# Side-chain swaps in a minibinder against a death-on-curing toxin

An aspartate on a helix, its negative charge set beside a patch of leucine, isoleucine and valine, was the most distinctive residue of this site. It belonged to the target, a type II toxin-antitoxin system death-on-curing family toxin from Brevibacterium.

Target sequence: MTIVYLGVEDVIRIHDSEERSGVRDRGILESAVEAPKGGFGGQEYYESLIEKAAALMRGLAQGHPFVDGNKRCAWLSAIVFLQLNDVSIVADQKIAAEFVEITVVKNRGSIAEIAGFLNRHQVLS

Starting minibinder, 92 residues: MTEEEKRAREVLLFLAEFIAEKKSEKKGVPIDKADVILNLMGYPNAKEALKKDENLRRYLASILPDEDGFYEIPEYGGDEDIDEVLRKMREQ

Backbone model:
């Protein structure tokens, strides 16, 4: 089964749907977009879709590649990535925003913490 | 409708079109945007959700195009019998 990944332009389009501020640092953006594929010695760090989405969210939220709207873009990009791969995540908008702002950014949340949140909000059908 | 609500609606529609397009390309078949919207809103079973929630039917009618190949949902503010629309959808 082939995983559908988001590219840099995809993430910019997602960001621009909510916030028209520009890219602040394209290198950070590229690193965040590539994070889900990260690995060492031919093995990926993030084997599950949920972990890959967590890596994407963390890179965008903590890396701050856009002038504004990084937290919303991080959330939306992660759920779009998962939805493209048939994983549905649904959370109350306020709960999701607080999670990204506090746990992911302020407290420098780990991949495990982010993946745990996403997994707890997965909708199974 | 507030400007904030209009923007949220625009973002939702954008995401649904974006996801539907990419999934259609990967799978080689059309993807119904209404299903994607409902999945994004937390409704994995679109037909059951539409059967039970009149406000959801009205919301979808207000944002979905009436283009061919997708759910036929009444336009915003229509006076069509929503229960009959749901019954027809269930029969498909």

Every structure here was predicted, and every verdict on binding was computed from those models rather than measured.

At the start, the binder's first helix laid Phe14, Leu15, Phe18 and Ile19 across the hydrophobic patch. Binder Lys22 formed a salt bridge with that aspartate, target Asp10, while binder Lys23 and Lys27 paired with target Asp86.

## Trial 1

The swaps p.Lys26Ala + p.Met41Ile + p.Pro44Ile ranked far worse than the starting design. In the binder, Ala26 still rested on target Val4, and position 41 still only grazed target Val90. The clearest change came in a binder loop, where Pro44 had lain against target Val123 and Ser125 but isoleucine found no lasting partner. Proline restricts the backbone and may have held this loop in place, although its swap was not tested alone.

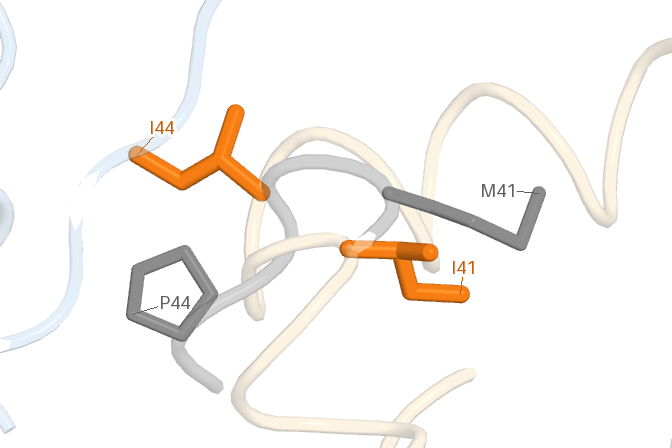
The swaps p.Pro44Ile and p.Met41Ile, with the old binder laid onto the new pose, old side chains gray and new ones orange; target residues, blue in close-ups, were too distant to draw. Each close-up shows one of several predicted models, with close polar atoms joined by dashes; only those that persist from model to model count as bonds in the text.

## Trial 2

A large predicted loss followed p.Leu15Lys + p.Ile19Thr + p.Asn39Asp. On the binder's first helix, Leu15 had covered target Ile14, and Ile19 had nestled among target Val80, Gln83 and Leu84. Binder Asn39, on the second helix, had made only faint contact. The variant could not be placed reliably, so its contacts were unknown, but charged and polar groups plausibly suited the oily patch poorly.

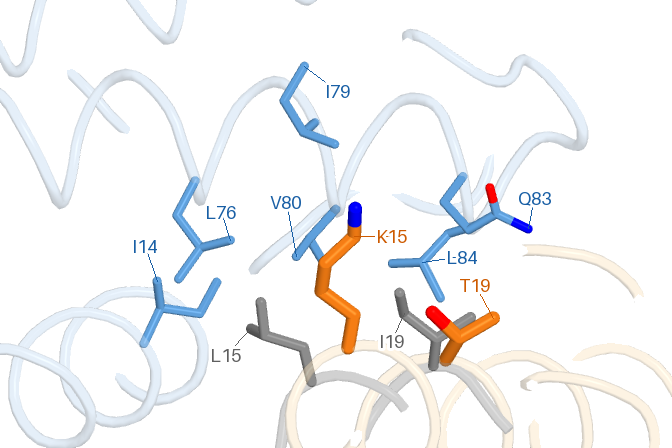
The swaps p.Ile19Thr and p.Leu15Lys, with target Ile14, Leu76, Ile79, Val80, Gln83 and Leu84.

## Trial 3

With p.Lys23Glu, predicted affinity was lower. Binder Lys23 had leaned on target Leu84 and formed a salt bridge with target Asp86. Glutamate instead put a negative charge close to that aspartate, so replacing attraction with repulsion was the likely cost.

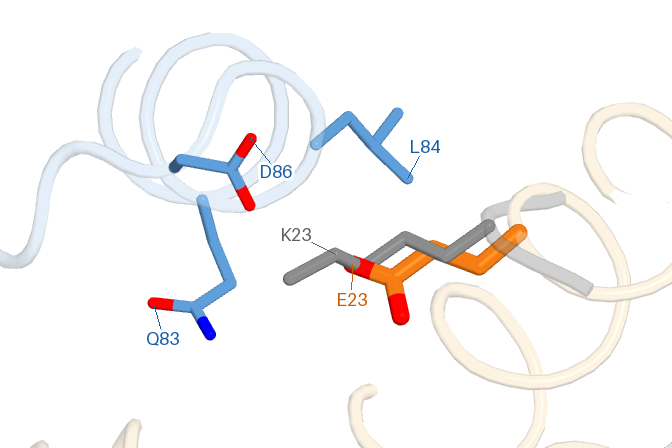
The swap p.Lys23Glu, with target Gln83, Leu84 and Asp86.

## Trial 4

The single swap p.Val11Thr outperformed the starting design in silico. Valine, on the binder's first helix, had simply rested against target Glu18. Threonine kept that contact, added a hydrogen bond to the glutamate and also reached target Leu76. It has nearly the shape of valine, with a hydroxyl in place of one methyl, which probably suited this boundary between polar and hydrophobic surface. This became the best design so far.

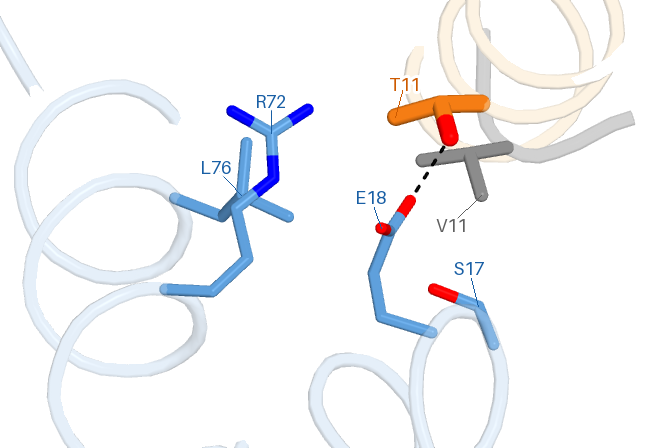
The swap p.Val11Thr, with target Ser17, Glu18, Arg72 and Leu76.

## Trial 5

The predicted effect of p.Gly42Pro + p.Ala46Asn + p.Arg90Leu was strongly negative. Binder Gly42, in a loop, had only brushed target Val90 and Val123, while the helical Ala46 and Arg90 had no stable target partners. No trustworthy pose emerged, and the old contacts did not explain the loss. One possibility was that proline could not adopt a backbone shape open to glycine.

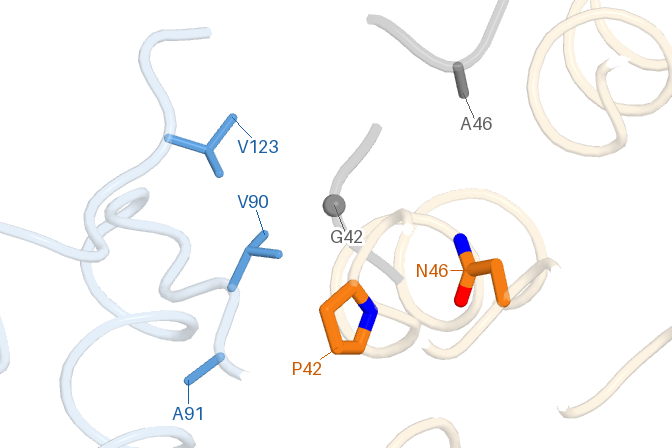
The swaps p.Gly42Pro and p.Ala46Asn, with target Val90, Ala91 and Val123.

## Trial 6

The combination p.Phe18Tyr + p.Asn39Ser + p.Gly42Tyr ranked far below the best design so far. Binder Phe18 had sat among target Leu6, Asp10, Arg13, Ile14 and Val80, whereas the other two positions were peripheral. The variant's placement was uncertain. A tyrosine hydroxyl may have been hard to bury at position 18, but this trial also removed the loop glycine again, so the cause stayed open.

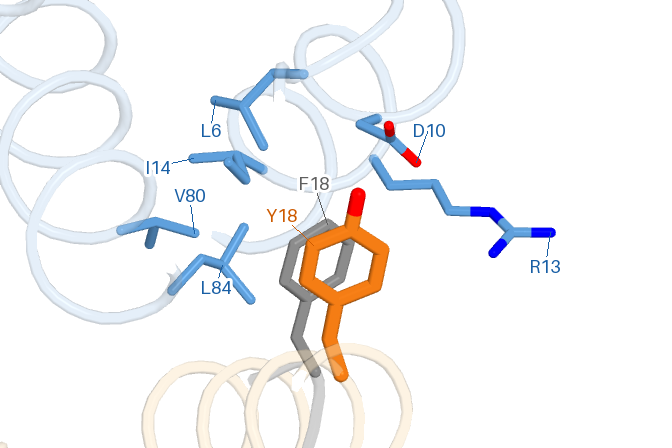
The swap p.Phe18Tyr, with target Leu6, Asp10, Arg13, Ile14, Val80 and Leu84.

## Trial 7

Together, p.Lys23Leu + p.Asn39Lys gave a predicted gain. Binder Leu23 stayed against target Leu84 but gave up the lysine's salt bridge to target Asp86 and its hydrogen bond to the backbone of target Gln83. Meanwhile binder Lys39, replacing a loosely engaged asparagine, bridged to Asp86 from the second helix.

The pair seemed to divide the work, with leucine facing leucine and the positive charge arriving from another direction. Neither swap could be credited alone, and both were carried forward.

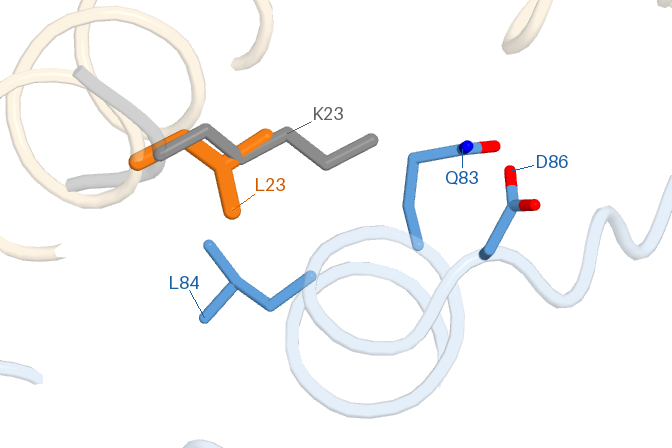
The swap p.Lys23Leu, with target Gln83, Leu84 and Asp86.

## Trial 8

Predicted affinity was much lower with p.Thr11Leu + p.Leu15Gln + p.Phe18Leu. Binder Leu11 still touched target Leu76 but could not hydrogen-bond to Glu18, and position 15, by now only lightly engaged, stayed so. Binder Leu18 retained just target Ile14 from the aromatic ring's broad footprint. Elsewhere, binder Arg7 lost a hydrogen bond to the Glu18 backbone, while Lys39 gained a backbone hydrogen bond to target Ser88. The reduced packing at 18 and the missing hydroxyl at 11 were both plausible causes.

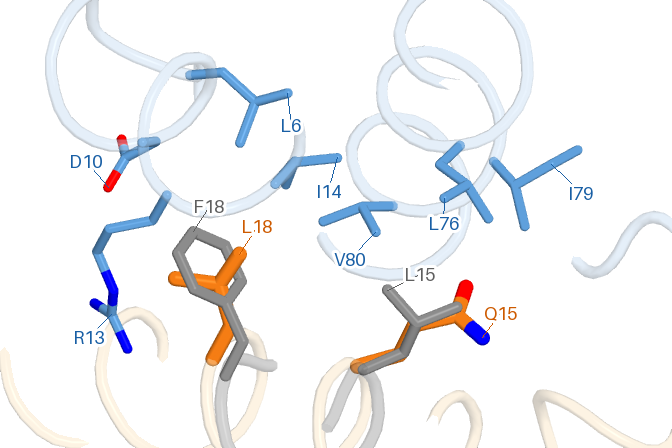
The swaps p.Phe18Leu and p.Leu15Gln, with target Leu6, Asp10, Arg13, Ile14, Leu76, Ile79 and Val80.

## Trial 9

The pair p.Met41Phe + p.Pro44Glu underperformed by a wide margin in silico. Binder Phe41, like methionine, merely skimmed target Val90, and Glu44 lost the proline's contacts with target Val123 and Ser125. The binder also shifted, parting its Thr11 from target Leu76 and its Phe18 from target Ile14. This suggested that the region around the loop helped to seat the first helix, though positions 41 and 44 had again changed together.

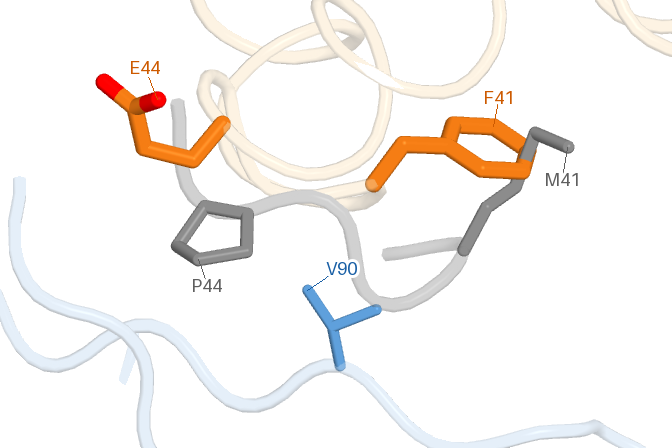
The swaps p.Pro44Glu and p.Met41Phe, with target Val90 and the old binder laid onto the new pose.

## Trial 10

After p.Glu4Lys + p.Asp35Glu + p.Tyr59Phe, the ranking was essentially unchanged. None of these helical binder positions held a steady target contact before or after. The hydrogen bond from binder Arg7 to the backbone of target Glu18 disappeared, which suggested that it mattered little. The swaps were not kept.

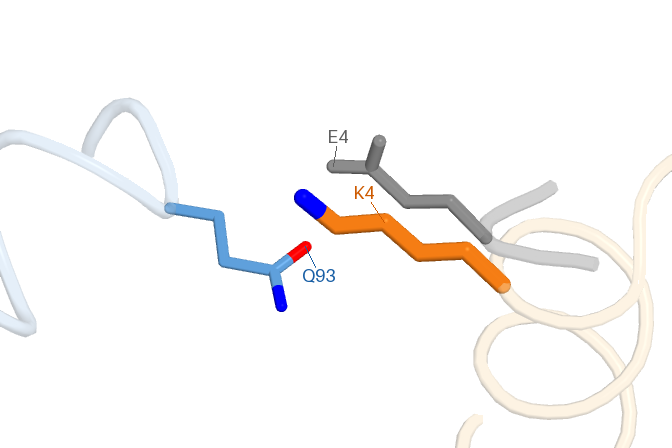
The swap p.Glu4Lys, with target Gln93.

## Trial 11

The swaps p.Lys22Glu + p.Leu40Asn brought a large predicted loss. Binder Lys22 had paired with target Asp10 and lain against Leu84, while binder Leu40, on the second helix, had rested on target Gln83. The model gave no dependable pose. Glutamate would be expected to repel Asp10, and asparagine offers less nonpolar surface than leucine, so either could have contributed.

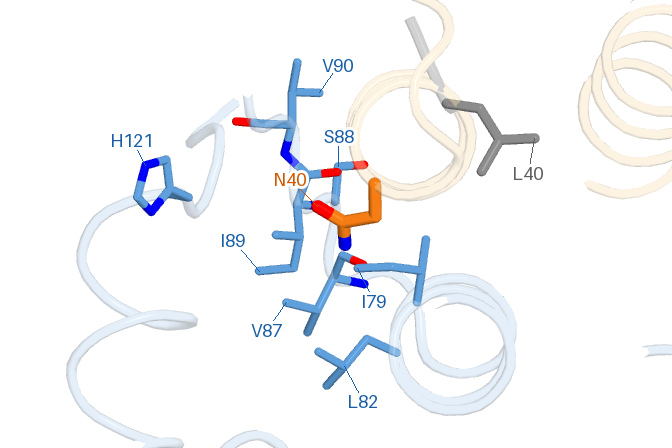
The swap p.Leu40Asn, with the variant laid onto the earlier design's pose and target residues including Ile79, Leu82, Ser88 and Val90.

## Trial 12

The predicted effect of p.Asn45Asp was neutral. This binder loop position lay next to Pro44, yet neither side chain engaged the target, so the added charge presumably had little to act on. Asparagine was retained.

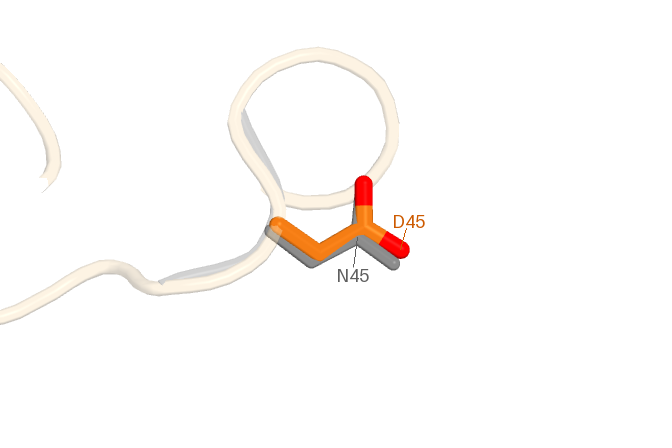
The swap p.Asn45Asp, with no target residue near enough to draw.

## Trial 13

The set p.Lys26Ser + p.Ala34Ile + p.Leu60Ile ranked better than the best design so far. Binder Lys26 had pressed against target Val4, which serine only just reached. Positions 34 and 60, in the binder's second and fourth helices, had no lasting target contact in either form. The contacts did not explain the gain, though altered packing within the binder was conceivable. All three swaps were carried forward.

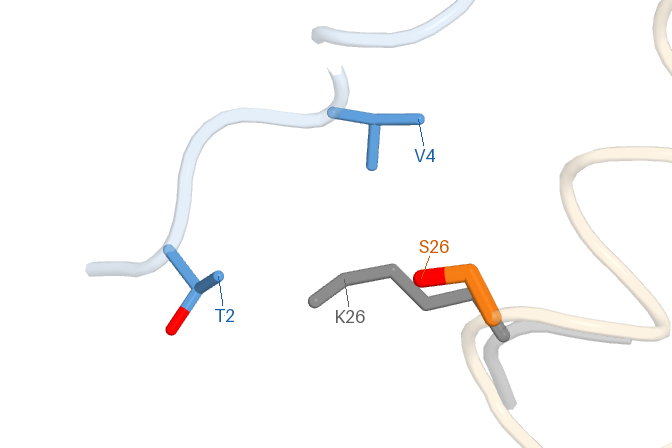
The swap p.Lys26Ser, with target Thr2 and Val4.

## Trial 14

On its own, p.Lys22Gln made predicted affinity far lower. Binder Lys22 had stretched along target Val4, Leu6, Asp10 and Leu84, forming a salt bridge with the aspartate. Glutamine, shorter and uncharged, kept only Leu84. Because no like charge was introduced, the result implied that the lysine's charge and reach were valuable in themselves.

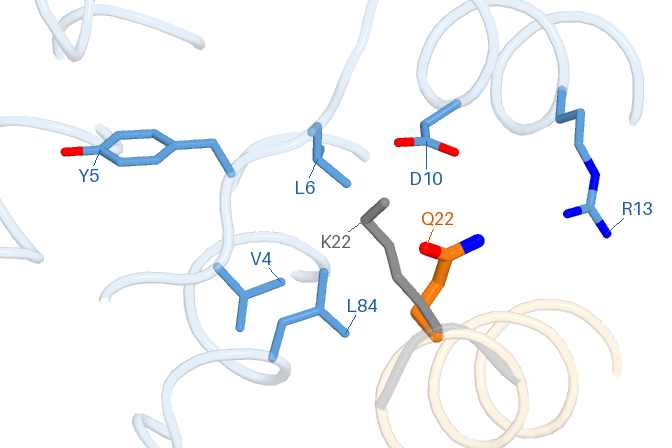
The swap p.Lys22Gln, with target Val4, Tyr5, Leu6, Asp10, Arg13 and Leu84.

## Trial 15

The variant p.Phe14Tyr + p.Lys22Ile + p.Lys39Gln ranked far worse. Binder Phe14 had covered target Ile14 and Ser17, and the two lysines had paired with target Asp10 and Asp86, respectively. No convincing pose was found, but neither isoleucine nor glutamine can form a salt bridge. Given trial 14, removing Lys22 might have been enough, leaving the other swaps hard to judge.

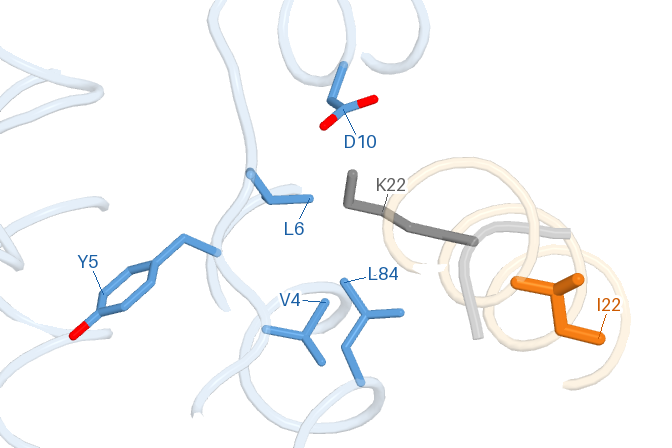
The swap p.Lys22Ile, with the variant laid onto the earlier design's pose beside target Val4, Tyr5, Leu6, Asp10 and Leu84.

## Trial 16

For p.Ala8Tyr + p.Leu15Ile + p.Leu40Thr, the predicted effect was sharply negative. Binder Tyr8 and Ile15 firmed up glancing contacts with target Gln93 and Val80, respectively, and Thr40 exchanged leucine's packing on target Gln83 for a hydrogen bond. Binder Thr11 also gained a hydrogen bond to target Arg72, and Val36 a backbone one to Gln83. These added contacts did not account for the loss. As in trial 11, a polar residue had replaced Leu40, perhaps at a cost in hydrophobic packing.

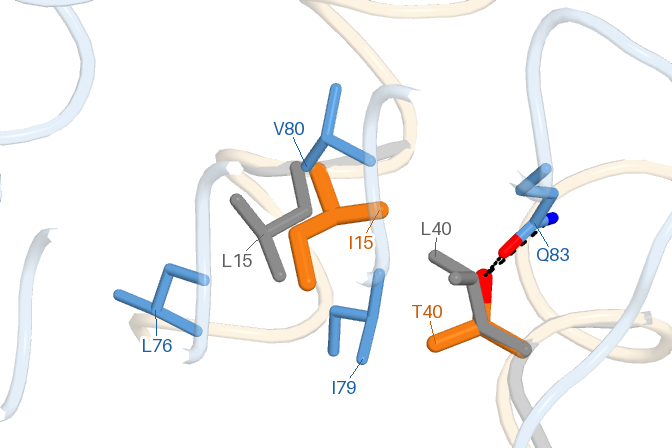
The swaps p.Leu40Thr and p.Leu15Ile, with target Leu76, Ile79, Val80 and Gln83.

## Trial 17

Predicted affinity stayed about level with p.Leu15Ala. Both binder side chains made only marginal contact with target Leu76 and Val80, so leucine's bulk apparently added little. Binder Arg7 came near the like charge of target Arg72 without an evident net penalty. The swap was not adopted.

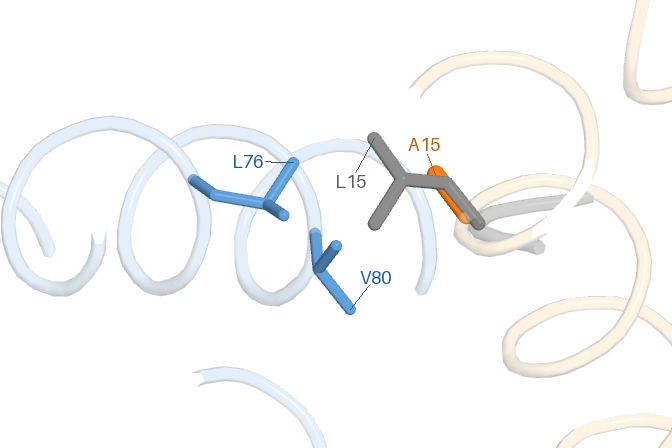
The swap p.Leu15Ala, with target Leu76 and Val80.

## The final design

The overall best came from trial 13 and carried p.Val11Thr + p.Lys23Leu + p.Lys26Ser + p.Ala34Ile + p.Asn39Lys + p.Leu60Ile. It ranked far better than the start, and its interface was predicted with confidence.

Final sequence: MTEEEKRARETLLFLAEFIAEKLSESKGVPIDKIDVILKLMGYPNAKEALKKDENLRRYIASILPDEDGFYEIPEYGGDEDIDEVLRKMREQ

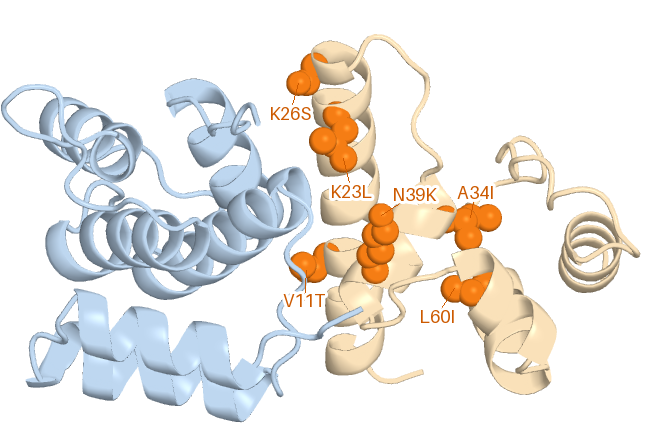
The whole final complex, with the target pale blue, the binder pale orange and side chains that differ from the start as orange spheres.

## What this target wants from a binder

The predictions favored a helix with a hydrophobic face: Phe14 and Phe18 over target Ile14, and Ile19 and Leu23 against target Leu84. Around that face they favored matched polar groups. Single swaps supported a small hydroxyl-bearing residue at binder position 11 for target Glu18 and, most strongly, a long, positive lysine at 22 for target Asp10. In the final model, binder Lys39, Arg7 and Glu21 also formed salt bridges with target Asp86, Glu18 and Arg13, respectively.

The predictions disfavored removing Lys22 or placing an acid beside target Asp86. Replacing binder Phe18, Ile19, Leu40, Met41, Gly42 or Pro44 also accompanied large predicted losses, though only in combined swaps, so keeping them was the cautious reading. Binder position 15 tolerated alanine, and positions 4, 35, 45 and 59 accepted the changes tried with little predicted effect.